Nanobody variants against a bacterial TrmH family RNA methyltransferase

The target is a bacterial RNA methyltransferase of the TrmH family. The site spans a β-strand and nearby helices and loops, and the binder is a 126-residue nanobody. All structures and binding effects described here are computed predictions rather than measurements.

Target sequence: MREERRKKIEEIYKKRDKNIIVVLEDIKDKHNAGATLRSCDALGILYVYFIFNKLETTYLPAELISSSVGSSKWLEYKIFDAKNFSNPTIACIEELKQNNFKIISSVIDENAIKLPDFKWPEKSALFLGNEAYGLSEEVLKLADYKLYIPMYGMVQSLNVAVAAGIFLYDYVAKKRFFNH

Starting binder sequence: QVQLQESGGGLVQAGGSLRLSCAASGSTSSILYMGWYRQAPGKEREFVAGIFYNGGTLYADSVKGRFTISRDNAKNTVYLQMNSLKPEDTAVYYCAVSTEYWIRFGRIEPENVSYWGQGTQVTVSS

Structure prediction before any mutation:
Amino acid sequence: MREERRKKIEEIYKKRDKNIIVVLEDIKDKHNAGATLRSCDALGILYVYFIFNKLETTYLPAELISSSVGSSKWLEYKIFDAKNFSNPTIACIEELKQNNFKIISSVIDENAIKLPDFKWPEKSALFLGNEAYGLSEEVLKLADYKLYIPMYGMVQSLNVAVAAGIFLYDYVAKKRFFNH
Amino acid sequence: QVQLQESGGGLVQAGGSLRLSCAASGSTSSILYMGWYRQAPGKEREFVAGIFYNGGTLYADSVKGRFTISRDNAKNTVYLQMNSLKPEDTAVYYCAVSTEYWIRFGRIEPENVSYWGQGTQVTVSS
């Protein structure tokens, strides 16, 4: 049973989409991060990167480091934080660019590309920003693409985990069902 | 560069205990993770336990409840308390440091370790 479970895990792991990286910049609320991670797992995403520019003591790294097995076990994590980098956001972007990923920012800006019209690059790094402040100026200046979710109601923004789900499902739908 | 010095290995009867220590020196401000890995003859090096700079700990399933990792931040030293030792725990134990977080399967895999110690032998007799 343990050997059969290990082989099943390896097969699912090999099938995950390695051409998209979800990047969480300064996501403070661990419930938002956790919900996003669950969506990544369900949608077959493999890589999640975290950027912590301000706080070494966030509970999110401690939860990811936890010895408990959870949905986060099925993902691969890389963390860029202020302990090891003078500018974690820049360090993350430079690594992604070195690996030929296009930097894609999620914004609240109707002058950006509407999500339904977007054609996802072969290697995509989707950046999701802080609940209060959004993405840093560095991400916005260095992004290759800026995307928004069109909204037709009274609200001007969505919870970051909800937005993540919408972006990621659009990615999966276009890549898996429509050969984009 | 980071240099690692392990100590505390030895011969012990099954059911006994040992405490391993690993002191880090050099460019220690870049250390994000310290851990223990082990390698038995003819086998690949495997993860045992790890501790991140924020205090989070990870354990291999085979050692949960028996081994405890801890850290003295002032000394840049990590400890592995090994209780209820079994013959299958016999291996060379390696101290490890990583200067980046690259987590797979809920752990830092050996290929993502930045610096290794020289190892200390632990032998558990039946």

Numbering is sequential along each chain, not an antibody scheme, and replacements are always in the binder. At the start, binder CDR3 lies along the target strand: E100 and R104 form salt bridges with target K78 and E76, respectively, and I103 pairs its backbone with target Y77. Binder Y101, W102 and F105 add aromatic packing, while CDR1 and CDR2 meet the target around D81, K83 and N84.

T57A+F105G can be thought of as a large downgrade to predicted binding relative to the starting design. Binder T57 has no stable target contact, whereas F105 rests against target Y13. The variant cannot be placed reliably on the target. Losing the ring and loosening CDR3 with glycine may be responsible, but the replacements are not separated.

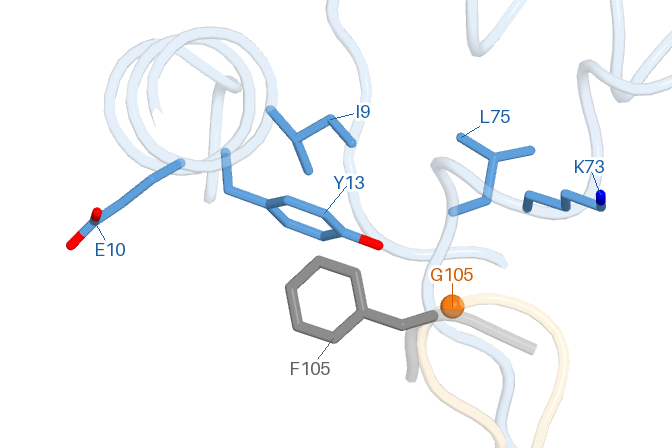
F105G is shown near target I9, Y13, K73 and L75, with the old side chain gray, the new one orange and target residues blue. Dashes in these pictures mark polar contacts in a single prediction; the text follows the consensus of the predictions, so the two can differ.

Once G56V+W102Y is introduced into the starting design, the predicted interaction remains about the same. Binder V56 reaches target L60 and E63, which glycine does not. Binder Y102 gives up tryptophan's packing with target Y47, Y49 and K78, stays against Y77 and hydrogen-bonds to E76. Gains and losses may cancel, and the starting design is retained.

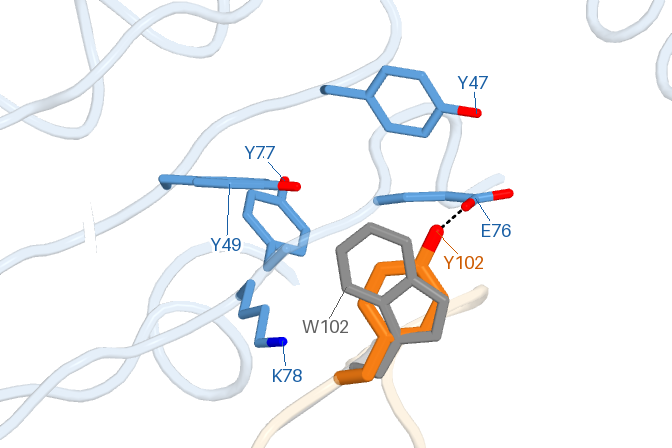
W102Y is shown with target Y47, Y49, E76, Y77 and K78.

Engagement of the target by the S30N+G56S variant is predicted to strengthen. Binder S56 adds a hydrogen bond to target E63, while position 30 loses a marginal contact with target N84 and binder F105 no longer rests against target Y13. The new bond is a plausible but unproven source of the gain. This becomes the best design so far.

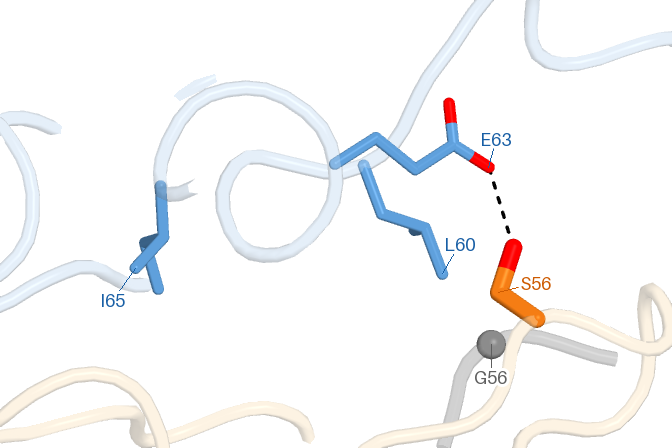
G56S is shown with target L60, E63 and I65.

Added to that design, W102Y+R104K improves predicted affinity. Binder Y102 trades broad aromatic packing for a hydrogen bond to target E76, and K104 preserves the salt bridge to the same carboxylate. Binder F105 returns to target Y13 and leaves I9, while binder Y53 loses its bond to target D81 and binder N54 its packing with target L60. These mixed changes suggest no single cause. Both replacements are carried forward.

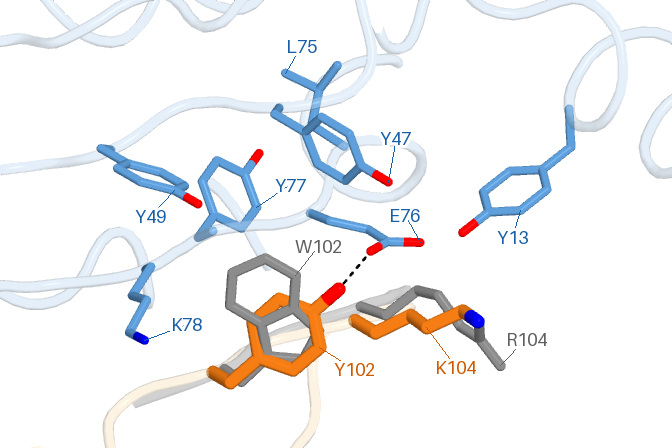
W102Y+R104K is shown with target Y13, Y47, Y49, E76 and K78.

When F52V is put into the best design so far, predicted affinity falls. The binder's CDR2 phenylalanine lies against target L60, but valine makes no lasting contact, and binder S56 also loses its packing there. The shorter side chain apparently cannot cover this hydrophobic loop residue. F52 stays.

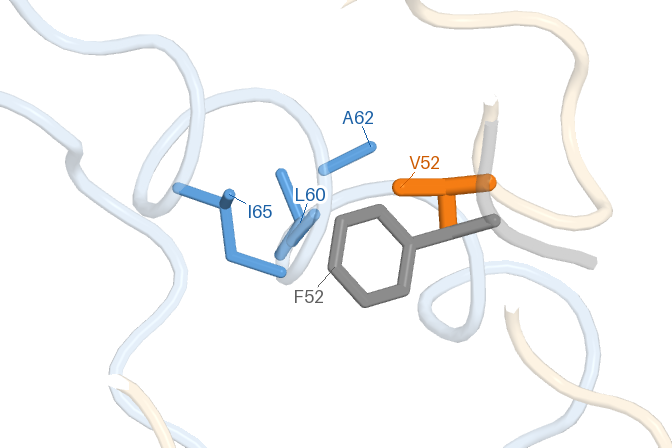
F52V is shown with target L60, A62 and I65.

G106L seems to enhance affinity in the model. Glycine at this CDR3 position only grazes target K73, whereas leucine settles among target P61, A62, I65, S72 and K73. As the sole replacement, it accounts for the gain, probably by burying nonpolar surface against these helical residues. L106 joins the best design so far.

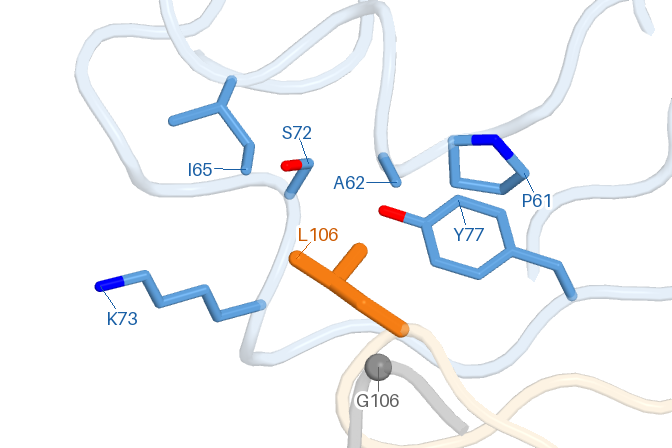
G106L is shown with target P61, A62, I65, S72 and K73.

L32V+S56V amounts to an upgrade in predicted binding. Binder V32 keeps only light contact with target K83 and N84, where leucine fits more closely. Binder V56 extends the serine's packing from target L60 to E63 as well, and binder T99 gains a backbone hydrogen bond to target N84. Either replacement could contribute, and both are carried forward.

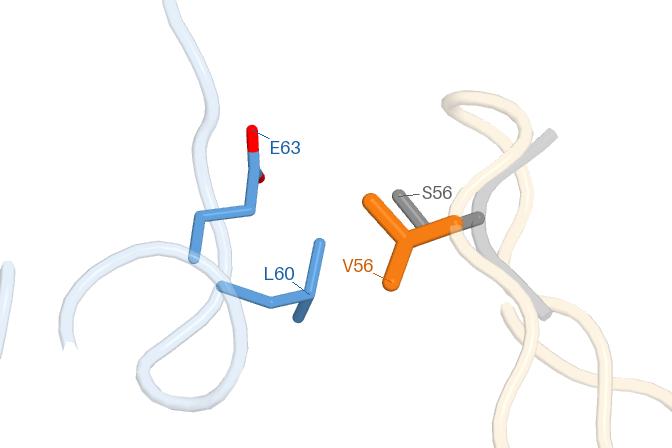
S56V is shown with target L60 and E63.

Once N30H+L106S is introduced, the modelled interaction weakens. Binder H30 turns a glancing contact with target N84 into packing and a hydrogen bond. Binder S106, however, loses target P61, A62 and I65 and merely brushes S72 and K73. The lost hydrophobic contact probably outweighs anything histidine adds, and neither replacement is kept.

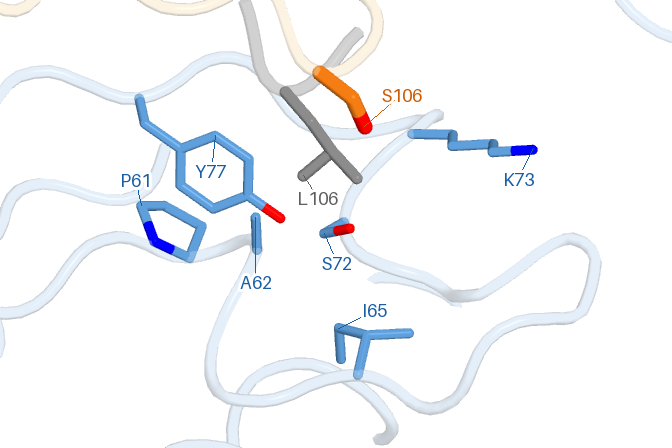
L106S is shown with target P61, A62, I65, S72 and K73.

Engagement of the target by the L106G variant is predicted to wane. Glycine vacates the helical patch that leucine fills. Binder E100 gains a salt bridge with target K78, but binder K104 loses its bridge with target E76. This single reversal supports the value of L106, which is retained.

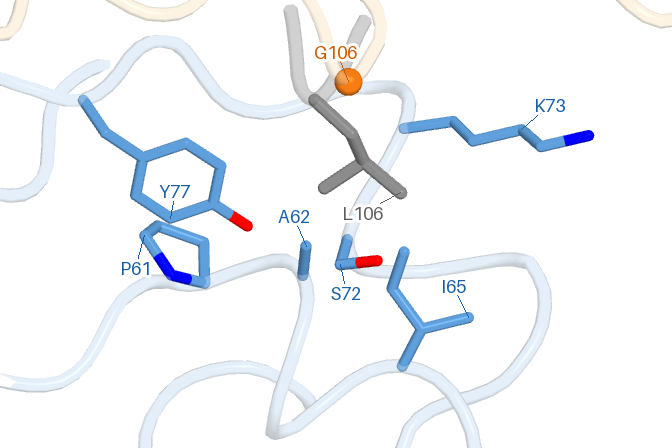
L106G is shown with target P61, A62, I65, S72 and K73.

S29V+L58F greatly weakens predicted affinity. Binder position 29 keeps its backbone hydrogen bond to target K83, and binder position 58 only skims target A62 with either side chain. The contacts do not explain the loss, and the pair is discarded.

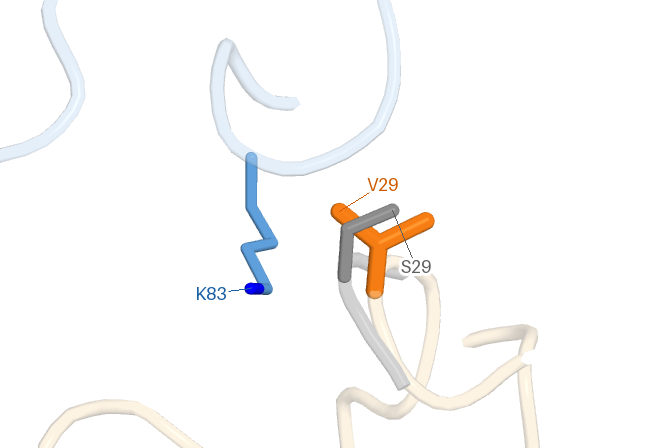
S29V is shown with target K83.

When L58F+Y101M is put into the binder, computed affinity falls. Binder F58 again only skims target A62. Binder M101 keeps the backbone pairing and packing with target I79, but lacks tyrosine's packing with L60 and D81 and its hydrogen bond to D81. New polar links, from binder E100 to target K78 and from binder Y102 to target K78 and E95, do not compensate. The ring and hydroxyl plausibly matter, although L58F occurs in both this variant and the previous one and may carry its own cost. Neither is adopted.

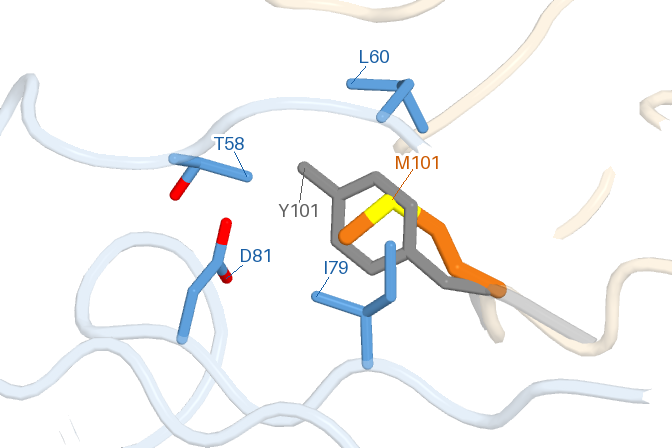
Y101M is shown with target T58, L60, I79 and D81.

N54S seems to diminish affinity in the model. Binder N54 hydrogen-bonds to the backbone of target T58 and to target E63, whereas serine makes only faint contact with target L60. The amide probably offers a reach and bonding capacity that the short hydroxyl cannot match. N54 stays.

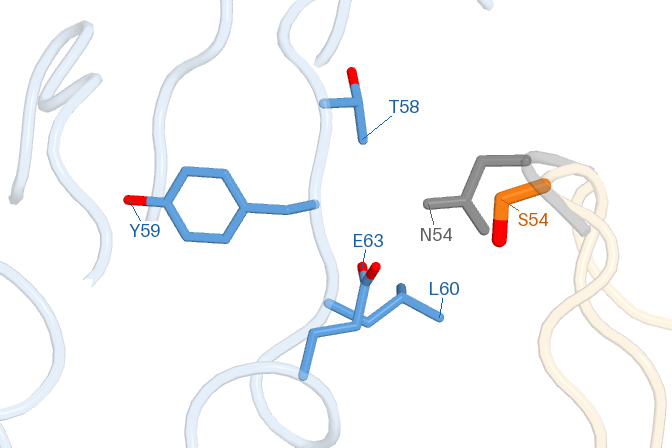
N54S is shown with target T58, Y59, L60 and E63.

V56Y+K104S represents a large downgrade to predicted binding. In the best design so far, binder V56 sits against target L60 and E63, and binder K104 pairs with target E76. The variant yields no dependable bound arrangement, so crowding by tyrosine and loss of the charge pair are only possible explanations. It is set aside.

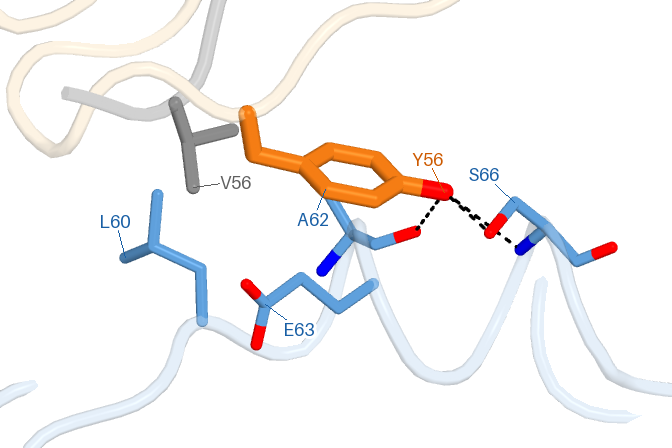
V56Y is shown with target L60, A62, E63 and S66.

Once N30H+Y53I is introduced, the predicted interaction weakens sharply. Binder H30 adds hydrogen bonds to target N84 and the K83 backbone, and binder I53 still lies against target K83. Elsewhere, binder N54 exchanges its bond to target T58 for packing with L60, and binder Y101 and L106 lose packing with target D81 and P61, respectively. The local gains may come with an unfavorable shift across the interface. Neither replacement is kept.

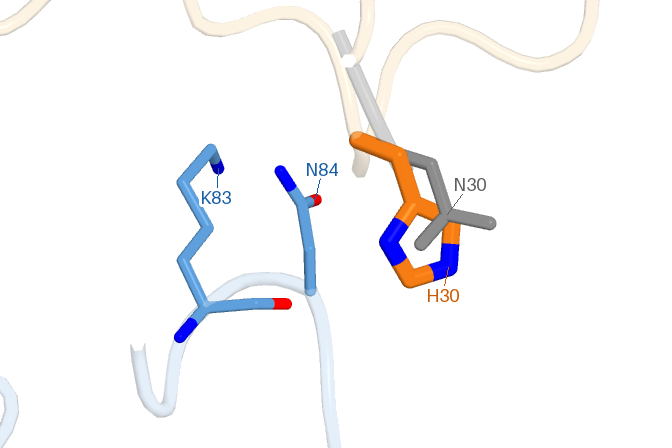
N30H is shown with target K83 and N84.

Engagement of the target by the N30S+N112D variant is expected to decline. Binder position 30 remains at the fringe of target K83 and N84, and position 112 has no persistent contact in either form. Binder V32, N54 and F105 gain some packing, but N54 loses its bond to target T58 and binder K104 its salt bridge with target E76. The effect appears indirect, and the pair is not carried forward.

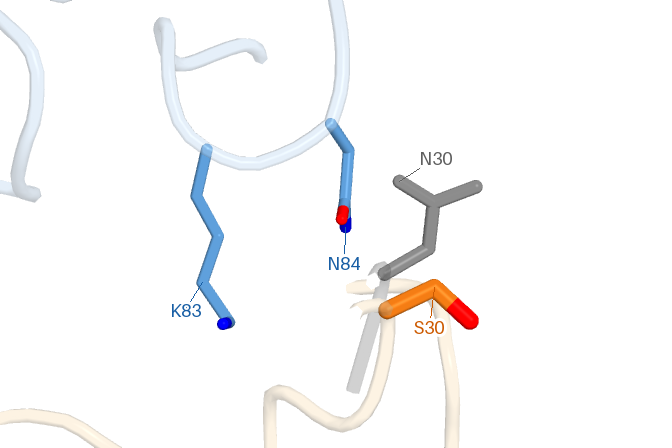
N30S is shown with target K83 and N84.

T99Q+I103W greatly reduces predicted affinity. Beforehand, binder T99 makes a backbone hydrogen bond to target N84, and binder I103 fits against target P61 and Y77 while pairing with the Y77 backbone. The variant's position on the target is uncertain. Tryptophan may be too bulky to preserve the pairing, though T99Q could also contribute. Both are dropped.

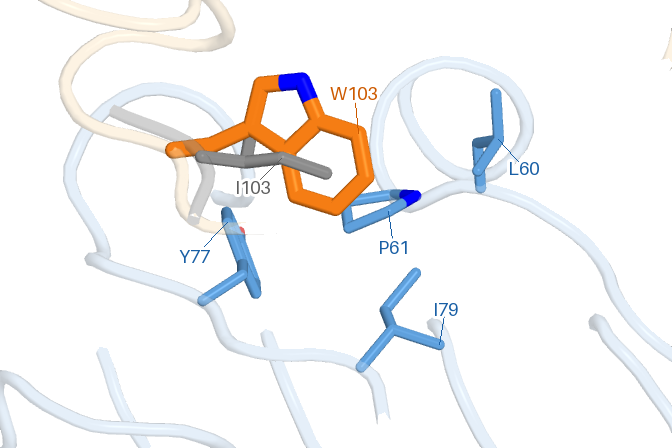
I103W is shown with target L60, P61, Y77 and I79.

When I31F+Y53S is put into the binder, modelled affinity falls steeply. In the best design so far, target K83 lies against binder Y53 and lightly contacts binder I31. No trustworthy complex emerges for the variant. Removing one ring while adding another nearby may disrupt the surface that receives the lysine. The pair is not adopted.

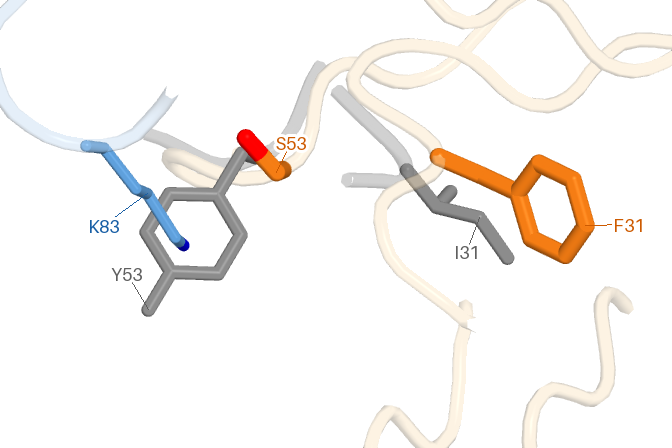
I31F+Y53S is shown with target K83.

N54D+F105I seems to diminish predicted affinity severely. Binder N54 ordinarily bonds to target T58 and E63, while binder F105 brushes target K73, W74 and L75. The variant has no reliable placement from which to read new contacts. Aspartate lacks the amide's hydrogen-bond donor and could repel target E63, but an effect of F105I cannot be excluded. Neither is kept.

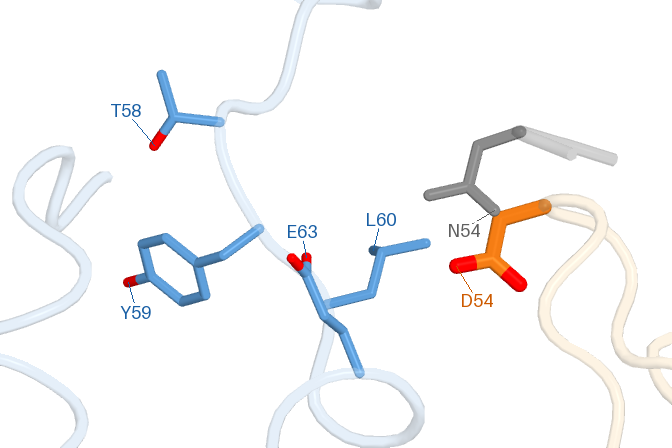
N54D is shown with target T58, Y59, L60 and E63.

The best design overall is the one reached with L32V+S56V, which differs from the start by S30N+L32V+G56V+W102Y+R104K+G106L. It is predicted to bind far better than the starting design, and its interface is modelled with confidence.

Final binder sequence: QVQLQESGGGLVQAGGSLRLSCAASGSTSNIVYMGWYRQAPGKEREFVAGIFYNGVTLYADSVKGRFTISRDNAKNTVYLQMNSLKPEDTAVYYCAVSTEYYIKFLRIEPENVSYWGQGTQVTVSS

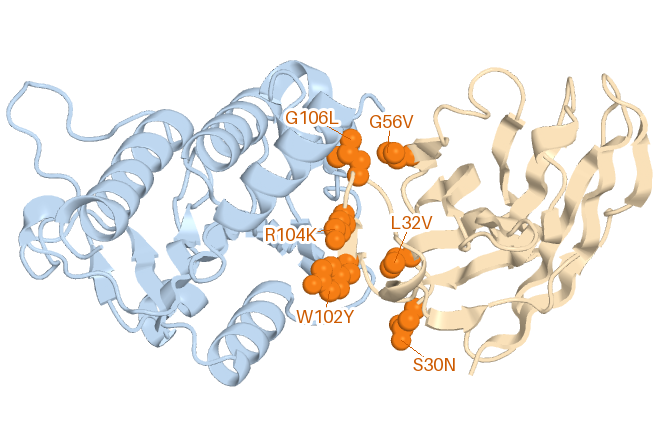
The final complex is shown with the target pale blue, the binder pale orange and the side chains that differ from the start as orange spheres.

The predictions favor a CDR3 that pairs with the target strand, through the backbones of binder Y101 and I103 against target I79 and Y77. Single replacements give the clearest side-chain preferences: leucine at binder position 106 for the helical patch around target I65, phenylalanine at 52 to cover target L60, and asparagine at 54 to link target T58 and E63. Paired replacements more tentatively support valine at 56, tyrosine at 101 beside target D81, isoleucine at 103 and a positive charge at 104 opposite target E76. Binder Y53 and backbone hydrogen bonds involving binder S29 and T99 hold the target's K83–N84 loop.

The predictions disfavor shrinking binder positions 52, 54 or 106. With less certainty, they also argue against an acid at 54, bulky aromatics at 56, 58 or 103, and removal of the rings at 53, 101 or 105. Extra hydrogen bonds from position 30 do not rescue variants that lose packing elsewhere.